Interviewer: A lysine near the end of our target, a plasmid stabilization system protein, meets both chains of this antibody Fv.

Target: MKRNAGNVQLLLTDRALADLAEIRTYTAANFGKRQSEKYLDDLESALARIKEQPDLLRHEAQFSATLQFYRVNRHLVVCDRSELAIYVLTVIHGNRDIPSRLNELAPSLADEVEILRGKL

Starting design: VH: QVQLVQSGAEVKKPGASVKVSCKAFGYTFRLYYIHWVRQAPGQGLEWVGWIFPFLGTTRYAQKFQGRVTMTRDTSISTAYMELSRLRSDDTAVYYCARAWSESDMYFDSWGQGTMVTVSS VL: DIQMTQSPSSVSASVGDRVTIACQASQYISNYLNWYQQRPGKAPQLLIYKATTLQSGVPSRFSGSGSGTDFTLTINSLQPEDFATYYCQQDATSSLTFGGGTKLEIK

What else forms the site?

Designer: Besides that lysine, K119, the target offers several leucines and an acidic cluster: E37, D41 and E44. Every structure and binding change here is a computational prediction, not an observation. Binder residues are marked heavy or light, the rest belong to the target, and numbering runs sequentially along each chain.

Interviewer: What does heavy D104Y, in CDR-H3, do?

Designer: Predicted affinity increases greatly, making this the current lead. The aspartate sits near the similarly charged D14, whereas tyrosine rests against I115. Trading repulsion for nonpolar contact probably outweighs the hydrogen bonds lost elsewhere.

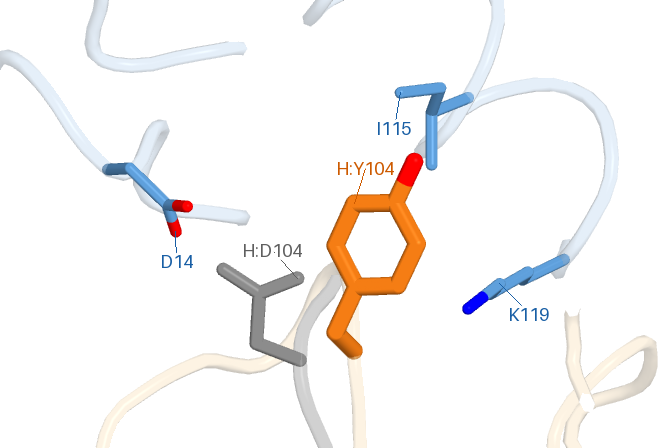
Heavy D104Y beside D14, I115 and K119, with the old side chain gray, the new one orange and target residues blue. Dashes in these pictures mark polar contacts in a single prediction; only those that persist from model to model count as bonds in the text.

Interviewer: And heavy T28S in CDR-H1 with light S94N in CDR-L3?

Designer: Predicted affinity hardly moves, so neither is kept. Serine preserves threonine's hydroxyl and its hydrogen bond to R24. Light N94 turns a glancing contact with K119 into a bond to its backbone, without evident benefit.

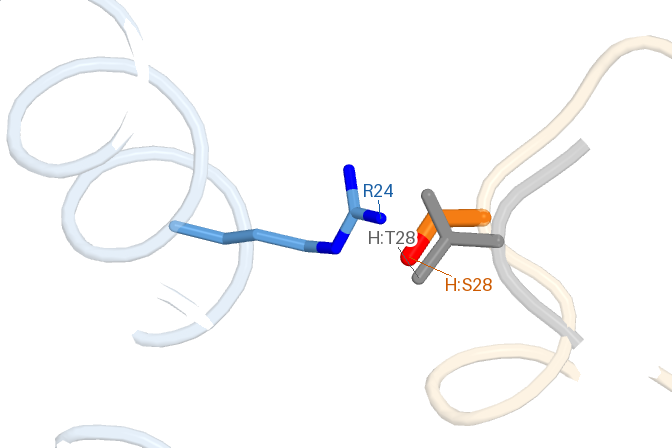
Heavy T28S beside R24.

Interviewer: Heavy R30E in CDR-H1 with heavy F54R in CDR-H2?

Designer: That variant is predicted to bind far more weakly and cannot be placed reliably. In the lead, heavy R30 forms salt bridges with the acidic cluster, and heavy F54 lies against L20, L40, L43 and E44. An acid facing acids and a charge among leucines could both hurt.

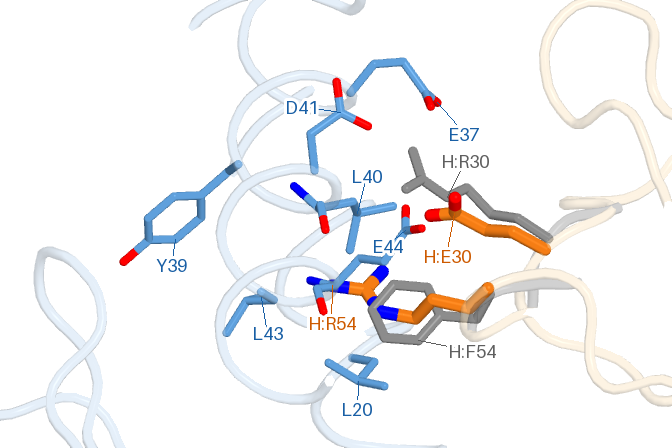
Heavy R30E and F54R laid onto the earlier pose, near L20, E37, L40, D41 and E44.

Interviewer: What about light A92R with light S94N, both in CDR-L3?

Designer: The pair comes out ahead in the prediction and joins the lead. Light N94 again bonds to the K119 backbone, while light R92 only grazes G118 and K119, as alanine does, plus I115. The earlier neutral round hints that arginine matters, but its contacts don't show why.

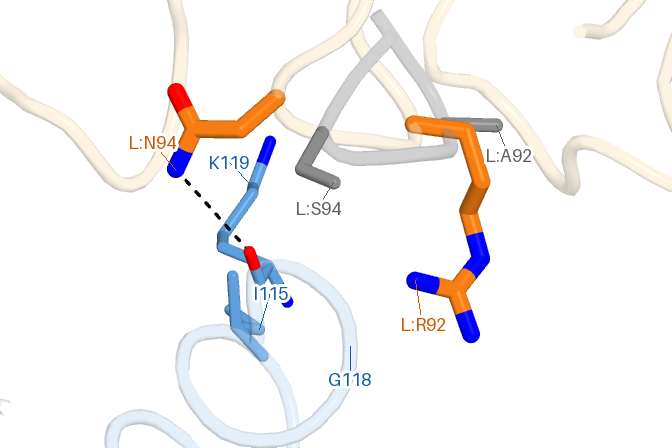
Light A92R and S94N near I115, G118 and K119.

Interviewer: Heavy F54M and R59Y, in CDR-H2?

Designer: They are predicted to be harmless, but the lead stays. Methionine keeps nonpolar contact with L20 and L40. Tyrosine gives up arginine's hydrogen bonds to Q9 and the K119 backbone, which may therefore be dispensable.

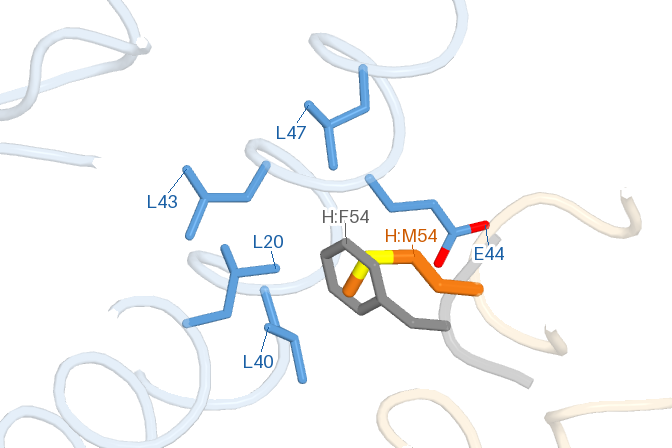
Heavy F54M among L20, L40, L43, E44 and L47.

Interviewer: How does heavy F52W in CDR-H2 fare with light Y32F in CDR-L1?

Designer: This design is predicted to bind more tightly and becomes the current lead. Tryptophan retains phenylalanine's contacts with L12 and L17 and also reaches L20 and L47. Either ring at light 32 touches I115. Broader leucine coverage is a plausible cause, though neither substitution appears alone.

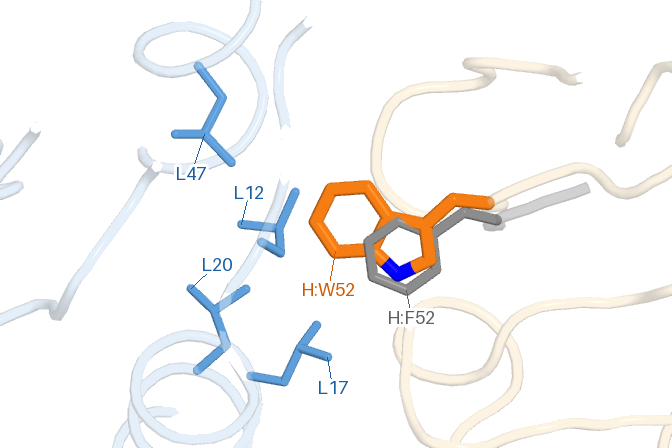
Heavy F52W with L12, L17, L20 and L47.

Interviewer: Heavy L55F in CDR-H2, together with light R92W?

Designer: Predicted affinity decreases. Phenylalanine keeps L47 and A48 but trades E44 for K51, and light W92 gains a bond to K119 through its own backbone. Meanwhile heavy W52 loses L47 and heavy T57 loses K51, so the new phenyl ring may crowd its neighbours.

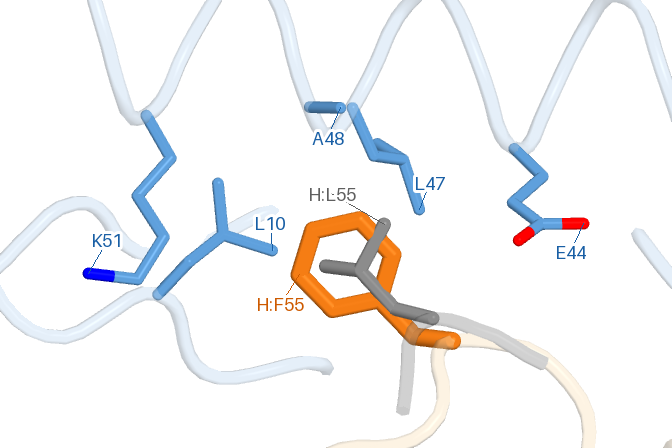
Heavy L55F near E44, L47, A48 and K51.

Interviewer: What happens with heavy E102D and S103N, in CDR-H3?

Designer: They come out behind in the prediction. Asparagine adds contacts, including a hydrogen bond to E112. But the shorter aspartate loses glutamate's hold on L11 and L116 and brings negative charge near D14, which may cost more.

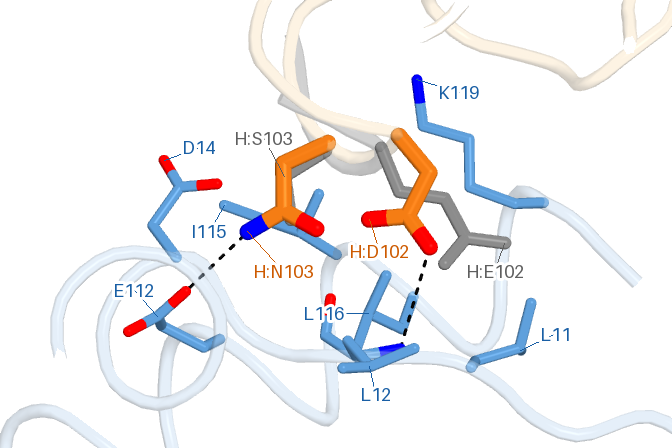
Heavy E102D and S103N with L11, D14, E112 and L116.

Interviewer: And light T93G, in CDR-L3?

Designer: It scores level with the lead and isn't kept. Both residues merely skim G118 and K119, so the side chain probably contributes little.

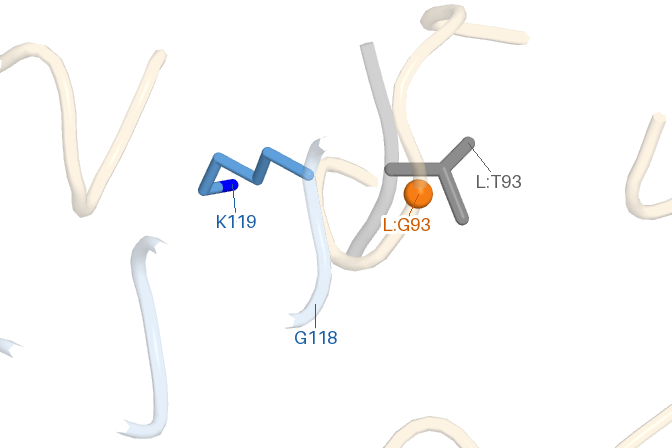
Light T93G beside G118 and K119.

Interviewer: Heavy F54V, paired with heavy S101Y in CDR-H3?

Designer: Predicted affinity decreases sharply. Valine touches only E44, leaving behind L20, L40, L43 and L47. Tyrosine leans on D14 where serine makes a hydrogen bond. Either loss could contribute.

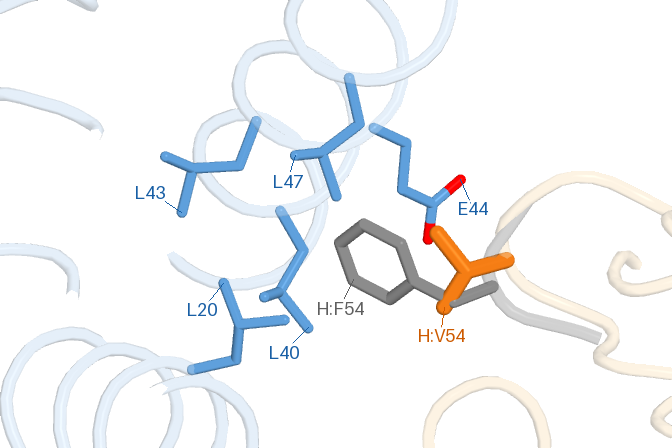
Heavy F54V among L20, L40, L43, E44 and L47.

Interviewer: What about heavy R59L?

Designer: Predicted binding is about the same, so the lead stands. The bonds to Q9 and K119 disappear, while light R92 gains one to the G118 backbone, perhaps compensating.

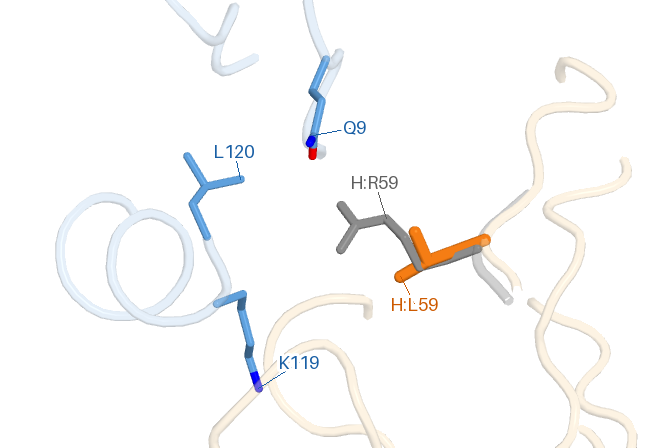
Heavy R59L near Q9, K119 and L120.

Interviewer: Suppose heavy F54R comes with heavy E102D?

Designer: That is predicted to be very harmful. Arginine forms a salt bridge with E44 but keeps only L20 among the leucines, and heavy W52 loses L17 and L20. Aspartate barely reaches glutamate's partners, including the L12 backbone. The salt bridge apparently cannot repay those losses.

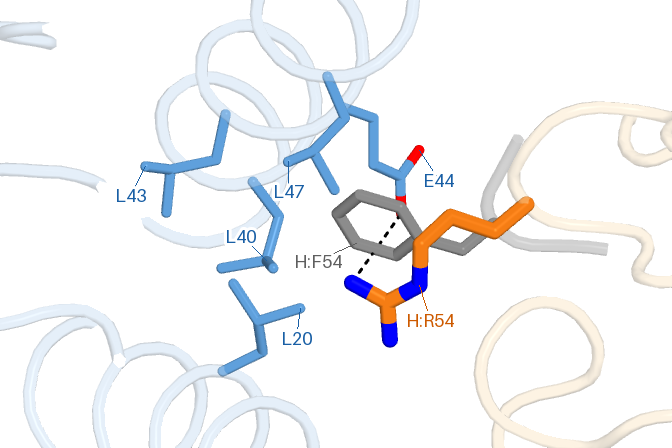
Heavy F54R among L20, L40, L43, E44 and L47.

Interviewer: Heavy T57S and R59T, both in CDR-H2?

Designer: This round ties in the prediction, and neither carries forward. Heavy 57 lets go of K51, and heavy 59 of Q9 and K119, suggesting that these contacts are peripheral.

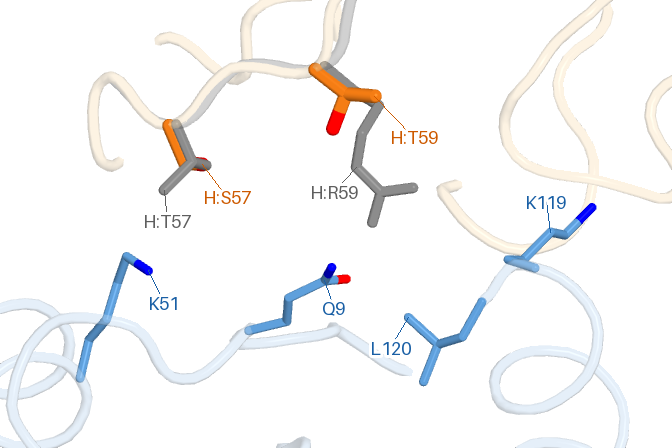
Heavy T57S and R59T with Q9, K51 and K119.

Interviewer: How about heavy R30F with heavy S103Y?

Designer: The variant scores far below the lead, with no dependable predicted arrangement. Phenylalanine cannot replace arginine's salt bridges, and tyrosine may be too bulky where serine's backbone bonds to K119. Their effects can't be separated.

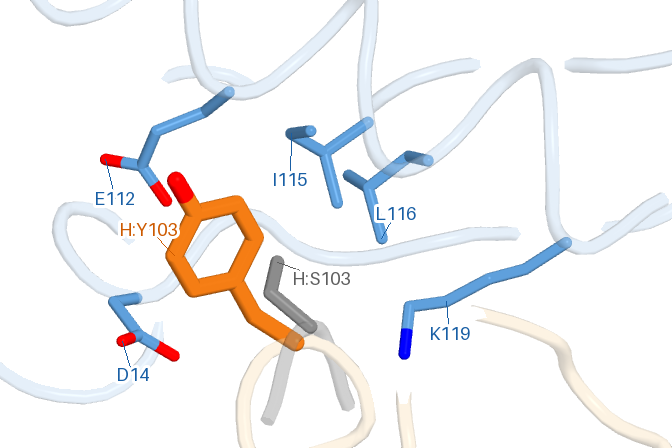
Heavy S103Y near D14, E112, I115, L116 and K119.

Interviewer: And heavy R59Y alone?

Designer: It is predicted to be harmless, leaving the lead unchanged. Tyrosine only brushes K2 and Q9, again suggesting that arginine's hydrogen bonds add little.

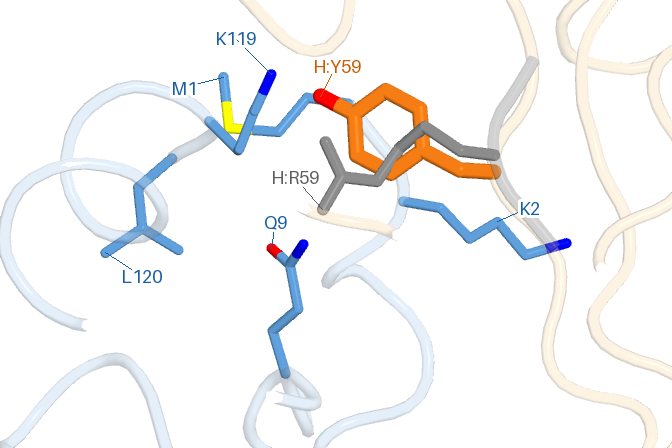
Heavy R59Y near K2, Q9 and K119.

Interviewer: Heavy F54M by itself?

Designer: Predicted affinity holds steady, and phenylalanine stays. Methionine keeps only L43 and E44, but heavy L31 picks up L20. A long nonpolar side chain may suffice here, whereas every variant with valine or arginine falls far behind, albeit with a second substitution.

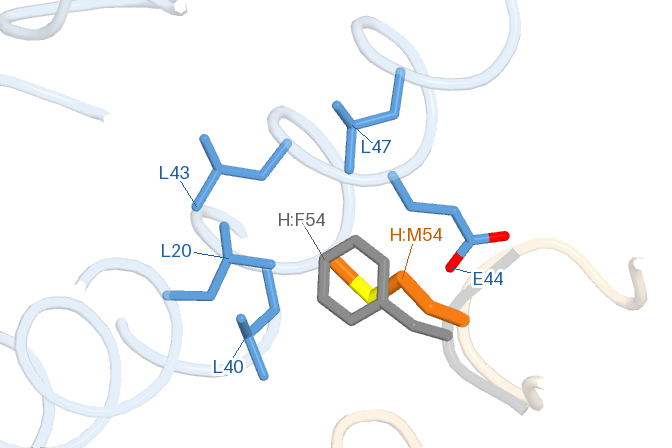
Heavy F54M among L20, L40, L43, E44 and L47.

Interviewer: Which design is best overall?

Designer: The one carrying heavy F52W and D104Y with light Y32F, A92R and S94N. It is predicted to bind far more tightly than the start, through a confidently modelled interface.

Its sequence: VH: QVQLVQSGAEVKKPGASVKVSCKAFGYTFRLYYIHWVRQAPGQGLEWVGWIWPFLGTTRYAQKFQGRVTMTRDTSISTAYMELSRLRSDDTAVYYCARAWSESYMYFDSWGQGTMVTVSS VL: DIQMTQSPSSVSASVGDRVTIACQASQYISNFLNWYQQRPGKAPQLLIYKATTLQSGVPSRFSGSGSGTDFTLTINSLQPEDFATYYCQQDRTNSLTFGGGTKLEIK

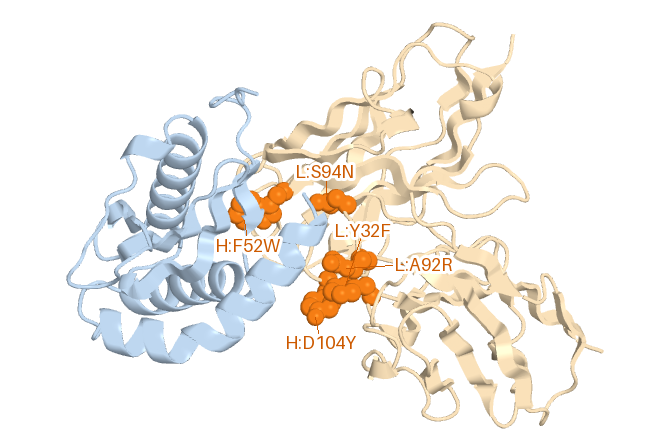
The whole final complex, target pale blue and binder pale orange, with side chains that differ from the start as orange spheres.

Interviewer: So what does this target want from a binder?

Designer: The predictions favor large nonpolar side chains over its leucines: tryptophan at heavy 52 and phenylalanine or methionine at heavy 54, with leucine alongside at heavy 55. They favor arginine at heavy 30, facing the acidic cluster. In CDR-H3, the clearest preference is tyrosine over aspartate at heavy 104, against I115. Paired substitutions also support glutamate at heavy 102 between serines, and arginine at light 92 with asparagine at light 94 near K119.

Heavy 28, 57 and 59 and light 93 appear tolerant. The predictions argue against crowding D14 with acids, removing the positive charge at heavy 30, or putting a short or charged side chain at heavy 54.